# Side-chain replacements in a minibinder against a DjlA domain protein

The target is a co-chaperone DjlA N-terminal domain-containing protein, possibly represented here by a single domain.

Target sequence: MFGLFKKRANRAMSEIKKFDKRDLAEAVVNAAYLIAYADGELESSEKAKIDQVLRANPVLSNFQSELNAIASTIIAQLEADIDIGRRAALRQIADVKGDQRECEDVLDVAVAIARADGEIEPAEVEMLKQIAEALGLRYDA

Starting binder sequence: QRFEDYSPEQQAEIRALRAEIQRLIAELPPEKRGEYRRKLEAAEERARDPNAYLLLLYRQRRKARAVLAQ

Folding the sequences together gives this model.
Amino acid sequence: MFGLFKKRANRAMSEIKKFDKRDLAEAVVNAAYLIAYADGELESSEKAKIDQVLRANPVLSNFQSELNAIASTIIAQLEADIDIGRRAALRQIADVKGDQRECEDVLDVAVAIARADGEIEPAEVEMLKQIAEALGLRYDA
Amino acid sequence: QRFEDYSPEQQAEIRALRAEIQRLIAELPPEKRGEYRRKLEAAEERARDPNAYLLLLYRQRRKARAVLAQ
């Protein structure tokens, strides 16, 4: 229970129950890769570590067998065309059928992923604002 | 979780990656060196576990390499 789950993020993460809805899990995975590709690139070593971070997240424990397929789809879309991939990821996130608290939980997990890398860079802040908007929420850096 | 508690393999990967980043930083334009040094030192403090730490380090390496390629 690490990265997204340490003391500051842990208190927020400890309040977030594991997801039972697939679209919430997909939204977190899409958000994680959107943020990771914020400057338009991602190396395979980075992809491998993001996968490990996502698999270690107890919020996603019910969807471990789906993570490869979800990640492969959004990675392929972003690699083929970054603008098309970004729109595809944001569209999936906007289609989330969760209540407001569930959408807040998705955003909090996405923010925790971004902060695990240290300071949130301007491109990542911009991406988090778009993710929040897709969820019907606001992200203020 | 502290570095000392990571697996020997994780510790070795982190040490190697930090050394590579330090070499890249020495070749950066002087005005960027301080920023990247601070990021490298902050990575250990901010990382929650070895996978998060390695992700940070791989990202910093990629970004340092991109500056050098300009």

All structures and binding outcomes below are computed predictions, with no affinity measurements behind them.

## 1. R46N/N51A

Following R46N/N51A, predicted affinity for the target increases over that of the starting binder. In binder helix 2, Arg46 packs against target Gly118, whereas the shorter Asn46 hydrogen-bonds to the backbone of target Ala116. In helix 3, Ala51 keeps the contact that Asn51 makes with target Gln52.

Elsewhere, binder Ala42 gains packing on target Asp117 and binder Lys63 pairs with target Glu124. Against this, binder Glu13 and Arg59 lose their salt bridges to target Lys49 and Asp117, respectively, and binder Glu35 nears the like-charged target Glu121. The backbone hydrogen bond is a plausible source of the gain, but neither replacement is tested alone. Both are carried forward as the working design.

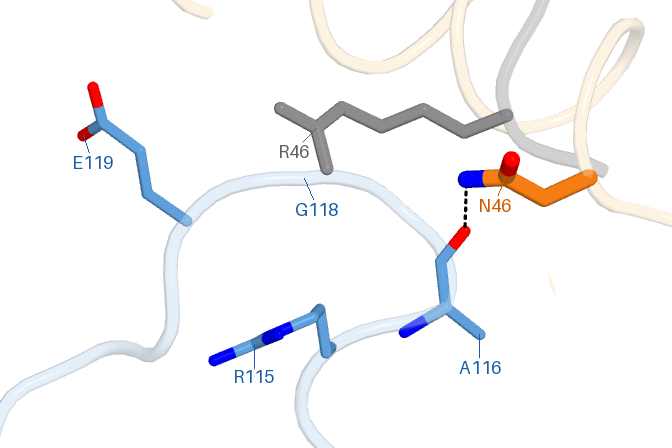
R46N beside target Arg115, Ala116, Gly118 and Glu119, with the old side chain in gray, the new one in orange and target residues in blue. These views use one predicted model apiece and draw its polar contacts as dashes; only those that persist from model to model count as bonds in the text.

## 2. A42T/L56I

After A42T/L56I, the binder is expected to lose affinity relative to the working design. Ala42 in helix 2 rests against target Asp117, but Thr42 has no consistent partner. Leu56 in helix 3 touches target Ala116 and Asp117, while Ile56 reaches only Ala116. Binder Lys63 gains a salt bridge to Asp117, but Asn46 loses its backbone hydrogen bond. Both new side chains branch at the β-carbon, which may disturb the close fit here. The pair is not kept.

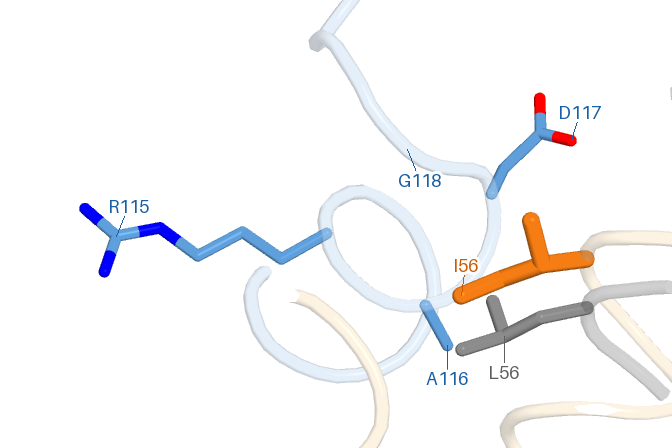
L56I with target Arg115, Ala116, Asp117 and Gly118.

## 3. L54W/K63R

With L54W/K63R, the modelled binder holds the target far less firmly, and no reliable bound arrangement emerges. In the working design, helix 3 places Leu54 against target Lys49 and Lys63 between target Glu121 and Glu124, forming salt bridges to both. Tryptophan adds considerable bulk, while arginine keeps the charge but changes its reach and shape. Either could be responsible, and both are discarded.

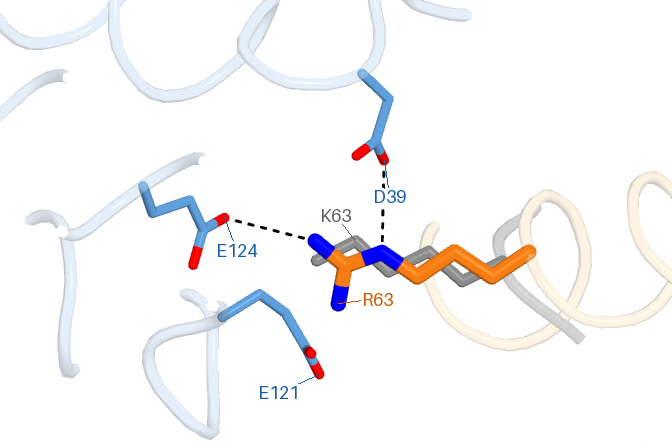
K63R with target Asp39, Glu121 and Glu124.

## 4. K39N

The predicted grip of the K39N variant on the target loosens sharply. Lys39 in binder helix 2 forms a salt bridge with target Glu121, whereas the short, neutral Asn39 only packs against target Asp117. Binder Arg59 and Lys63 gain salt bridges to Asp117, but binder Ala42 loses contact with it, and binder Arg62 leaves target Glu41. The new pairings evidently do not compensate, suggesting that this acidic loop favors a long, positive side chain at position 39. Lys39 stays.

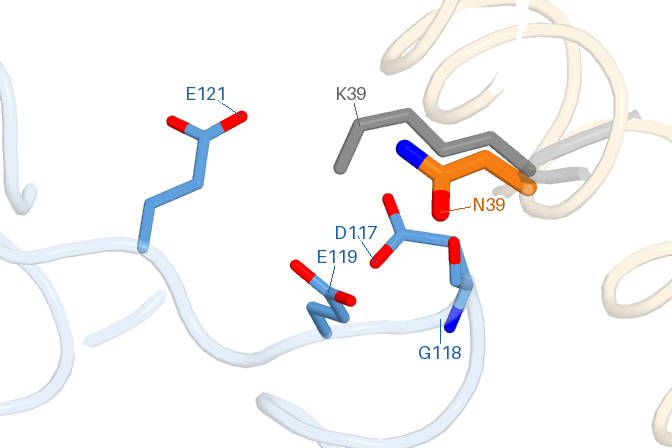
K39N with target Asp117, Gly118, Glu119 and Glu121.

## 5. N46K/L55I

Relative to the working design, N46K/L55I makes the predicted interaction much weaker, and the binder cannot be placed with confidence. Lysine removes the amide of binder Asn46, the residue that hydrogen-bonds to target Ala116. Leu55 in helix 3 packs against Glu46, Lys49 and Ile50 of a target helix, and isoleucine offers the same hydrophobic volume in a different shape. The two effects cannot be separated, and neither replacement is retained.

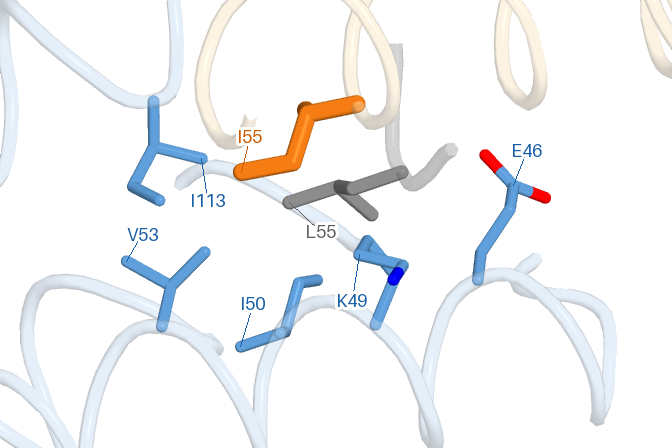
L55I with target Glu46, Lys49, Ile50, Val53 and Ile113.

## 6. Y58R/Q60H

Computed affinity following Y58R/Q60H decreases greatly, leaving no dependable model of the complex. Both positions lie in binder helix 3, where Tyr58 packs against target Ser45 and Lys49 and Gln60 only grazes target Asp117. Arginine would remove the aromatic face and bring a positive charge near Lys49. That is a plausible cost, although His60 may also contribute. The working design is unchanged.

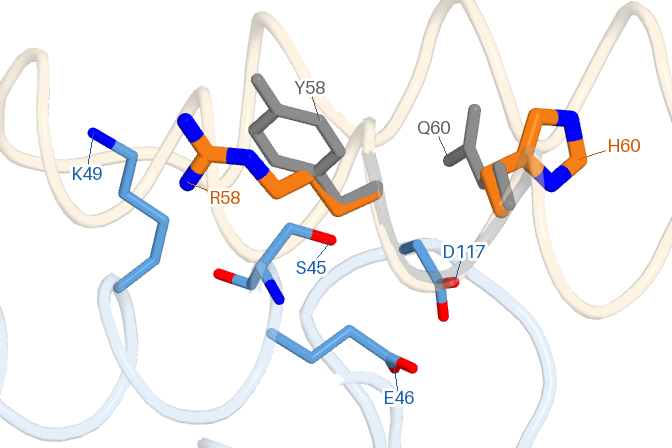
Y58R/Q60H laid onto the earlier design's pose, with target Ser45, Glu46, Lys49 and Asp117.

## 7. L55K

After L55K, the binder shows a large predicted loss in affinity, and its position on the target becomes uncertain. Binder Leu55 lies against target Ile50 and the neighboring Glu46 and Lys49. Lysine might seem a suitable partner for Glu46, but it would also bring charge next to Ile50 and Lys49. This single replacement suggests that the site depends on well-fitted nonpolar packing, and Leu55 is kept.

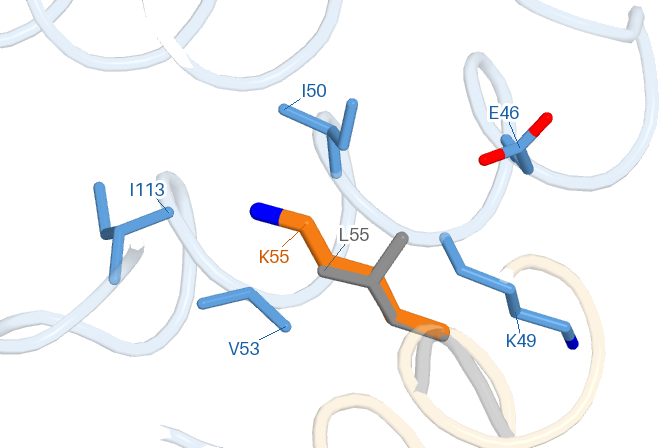
L55K laid onto the earlier design's pose, with target Glu46, Lys49, Ile50, Val53 and Ile113.

## 8. R48E/Q60I

With R48E/Q60I, the binder is predicted to hold the target more firmly. Arg48, in the loop between binder helices 2 and 3, has no lasting target contact, whereas Glu48 packs against target Lys6. The charge reversal may suit this basic N-terminal segment, although no salt bridge is seen. Ile60 turns the marginal contact of Gln60 with target Asp117 into packing.

Binder Arg59 also hydrogen-bonds to the backbone of target Ile113 and regains its salt bridge to Asp117. Binder Arg61 pairs with target Glu43, while binder Arg62 loses its packing on target Glu41. The gain cannot be assigned to either replacement alone, and both enter the working design.

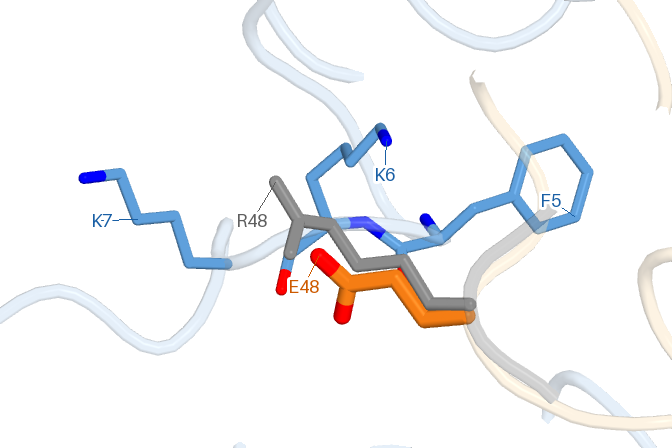
R48E with target Phe5, Lys6 and Lys7.

## 9. L54F/R62N

The modelled grip of the L54F/R62N variant loosens greatly, with no trustworthy binding geometry. Arg62 in binder helix 3 forms salt bridges with target Asp39 and Glu46 and packs against Glu43 and Glu46. Asparagine has neither the charge nor the length to reproduce this. However, Phe54 also replaces the leucine resting on target Lys49, and both variants with an aromatic residue there fare badly, each with a second change. Neither replacement is adopted.

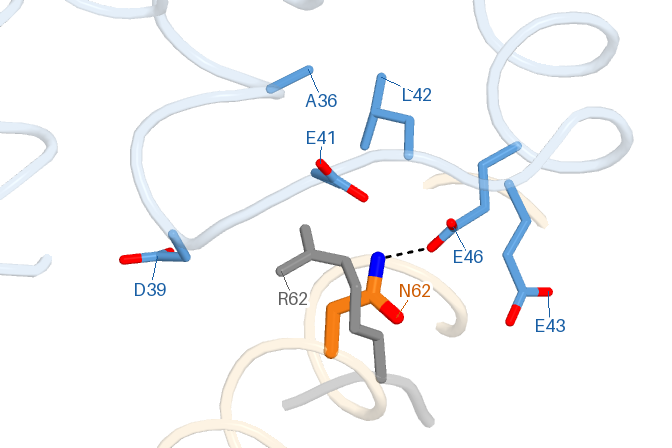
R62N with target Ala36, Asp39, Glu41, Leu42, Glu43 and Glu46.

## 10. R15L

Relative to the working design, R15L makes the computed interaction weaker. Position 15 lies in binder helix 1, and neither arginine nor leucine there makes steady contact with the target, so the contacts do not explain the result. An effect on the binder's own fold or net charge is possible. Arg15 is retained.

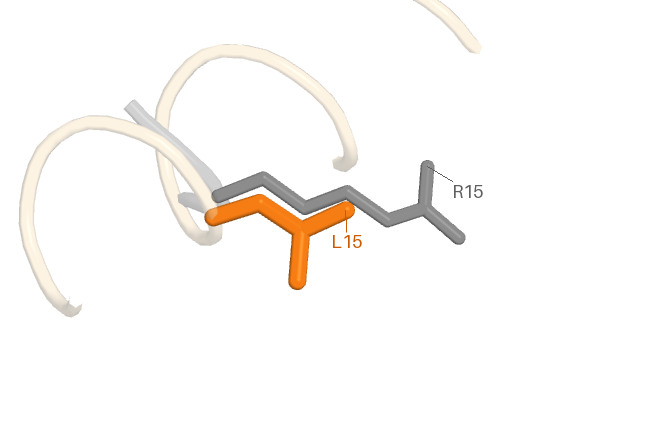
R15L, with no target residue close enough to be drawn.

## 11. E13M/K39F

Predicted affinity following E13M/K39F decreases steeply, and the binder finds no convincing placement. Glu13 in helix 1 only brushes target Lys49, while Lys39 packs on target Asp117 and pairs with Glu121. Both charges give way to hydrophobic side chains. Losing the lysine fits the result for K39N, but Met13 may share the cost. The pair is dropped.

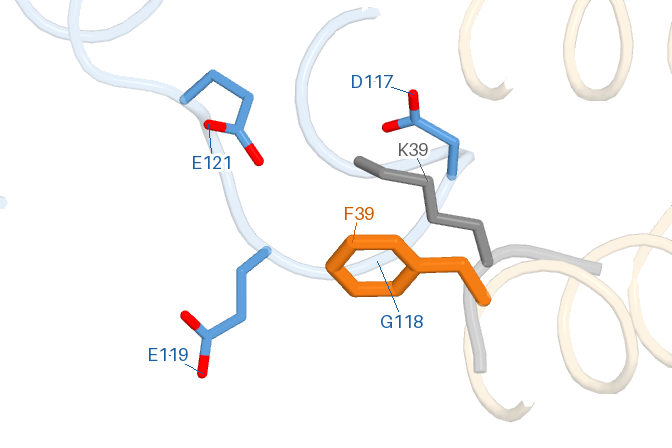
K39F with target Asp117, Gly118, Glu119 and Glu121.

## 12. E13L

After E13L, the binder is expected to show a major loss in affinity, and the complex is not confidently modelled. The slight contact between binder Glu13 and target Lys49 hardly accounts for so large an effect. The two form a salt bridge in the starting design, so a negative charge near Lys49 may matter even when they are not closely paired. Glu13 stays.

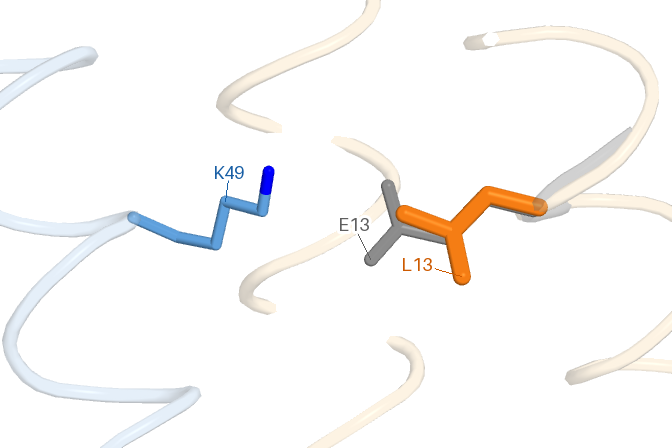
E13L laid onto the earlier design's pose, with target Lys49.

## 13. E13W

With E13W, the binder holds the target much less firmly in the prediction, again without a reliable bound position. Tryptophan could in principle stack against target Lys49, but it does not substitute for binder Glu13. Methionine, leucine and tryptophan differ in shape yet all remove the carboxylate, which points to lost charge or polarity as the common cause. The replacement is not kept.

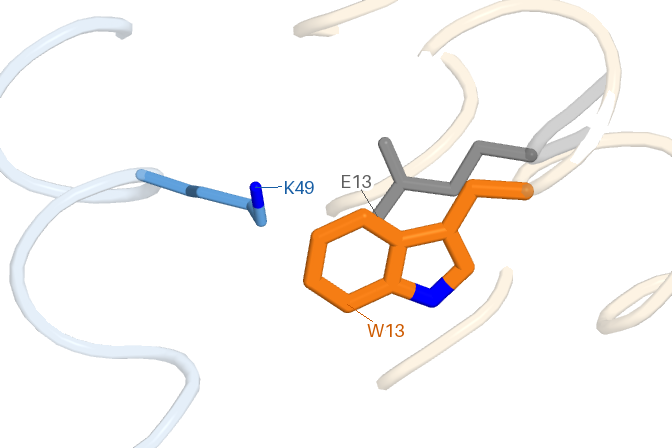
E13W with target Lys49.

## 14. L55Q

The computed grip of the L55Q variant loosens drastically, and no credible arrangement of the two chains remains. Glutamine is close to leucine in size and uncharged, but it would put a polar amide where binder Leu55 meets target Glu46, Lys49 and Ile50. Together with L55K, this suggests a need for a hydrophobic side chain, and the variant containing isoleucine leaves open that shape matters too. Leu55 remains.

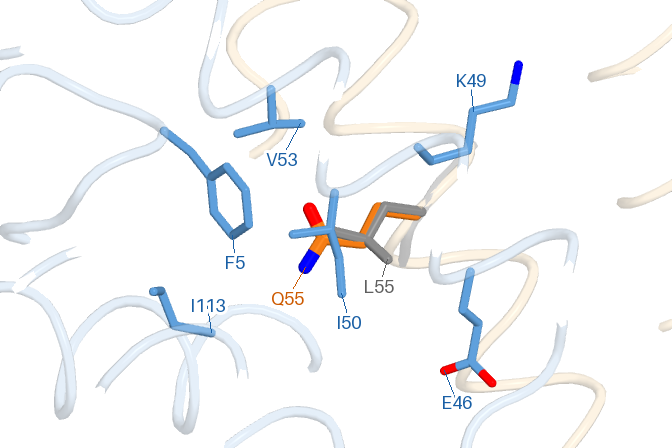
L55Q laid onto the earlier design's pose, with target Phe5, Glu46, Lys49, Ile50, Val53 and Ile113.

## 15. N46Y/L56Y

Relative to the working design, N46Y/L56Y makes the predicted interaction far weaker, with no well-defined complex. Binder Asn46 and Leu56 both meet target Ala116, the first through a backbone hydrogen bond and the second through packing. Two large rings may crowd this spot and forfeit the hydrogen bond, though their individual effects are unknown. Both are set aside.

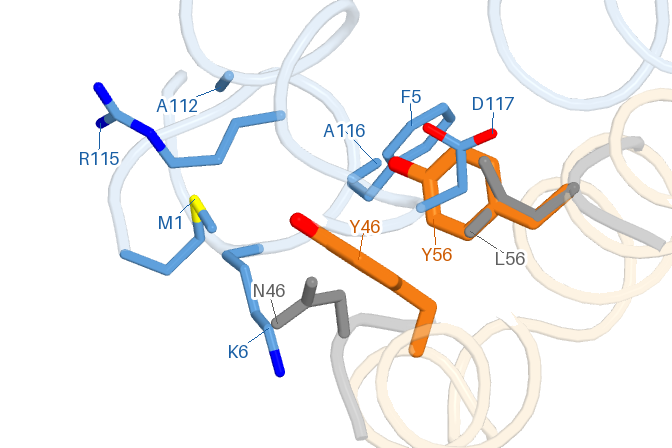
N46Y/L56Y laid onto the earlier design's pose, with target Met1, Phe5, Lys6, Ala112, Arg115, Ala116 and Asp117.

## 16. P50A

Following P50A, predicted affinity increases over that of the working design. Neither Pro50 nor Ala50, at the start of binder helix 3, makes a stable target contact, but the nearby binder Glu48 gains packing on target Gly3. Removing the proline ring may let the adjoining loop settle against the target's N-terminus, which would be an indirect benefit. Ala50 is carried forward.

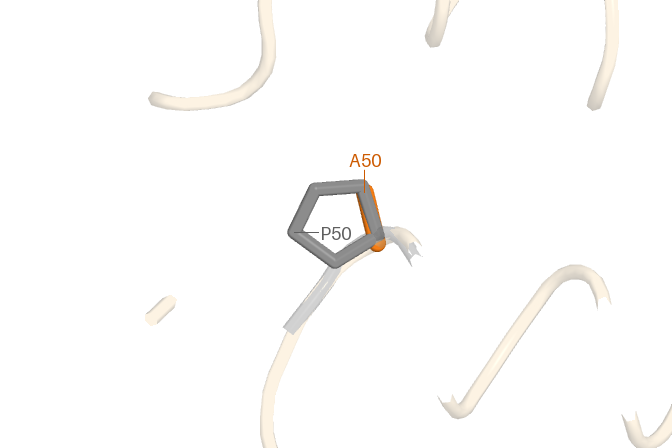
P50A, with no target residue close enough to be drawn.

## The resulting design

The best design overall carries R46N/R48E/P50A/N51A/Q60I. It is predicted to bind far more strongly than the starting binder, and its interface is modelled with confidence.

Final binder sequence: QRFEDYSPEQQAEIRALRAEIQRLIAELPPEKRGEYRRKLEAAEENAEDAAAYLLLLYRIRRKARAVLAQ

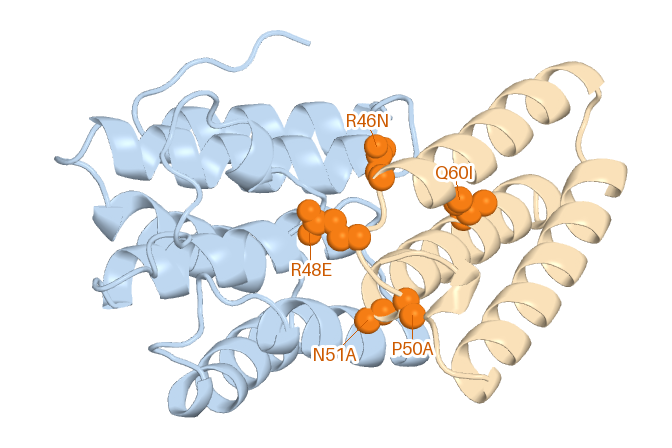
The whole final complex, with the target in pale blue, the binder in pale orange and the side chains that differ from the start as orange spheres.

## What the predictions favor

The predictions favor a nonpolar face on binder helix 3, bordered by complementary charges. Leu55, against target Glu46, Lys49 and Ile50, has the clearest need to stay hydrophobic. Binder Leu54 and Tyr58 also cover target Lys49, Leu56 meets target Phe2 and Ala116, and Ile60 rests on target Asp117, although none of these is varied alone.

The target's acidic patches favor long, positive side chains. Binder Lys39 pairs with Glu121, Arg59 with Asp117, Lys63 with Asp117, Glu121 and Glu124, Arg62 with Asp39 and Glu46, and Arg61 and Arg65 with Glu43. Of these, only Lys39 is tested singly. Target Lys49 favors an acidic partner, binder Glu13, which forms a salt bridge with it in the final model.

Exposed target backbone offers further anchors. Binder Asn46 hydrogen-bonds to Ala116, Arg59 to Ile113, and Glu48 to Met1, Phe2 and Gly3, with alanine preferred over proline at nearby position 50.

The predictions argue against polar or charged residues at binder position 55, hydrophobic residues at 13, loss of the charge at 39 and leucine at 15. On the weaker evidence of paired replacements, they also disfavor aromatic bulk at 46, 54 and 56, β-branching at 42, 55 and 56, and removal of Tyr58 or Arg62.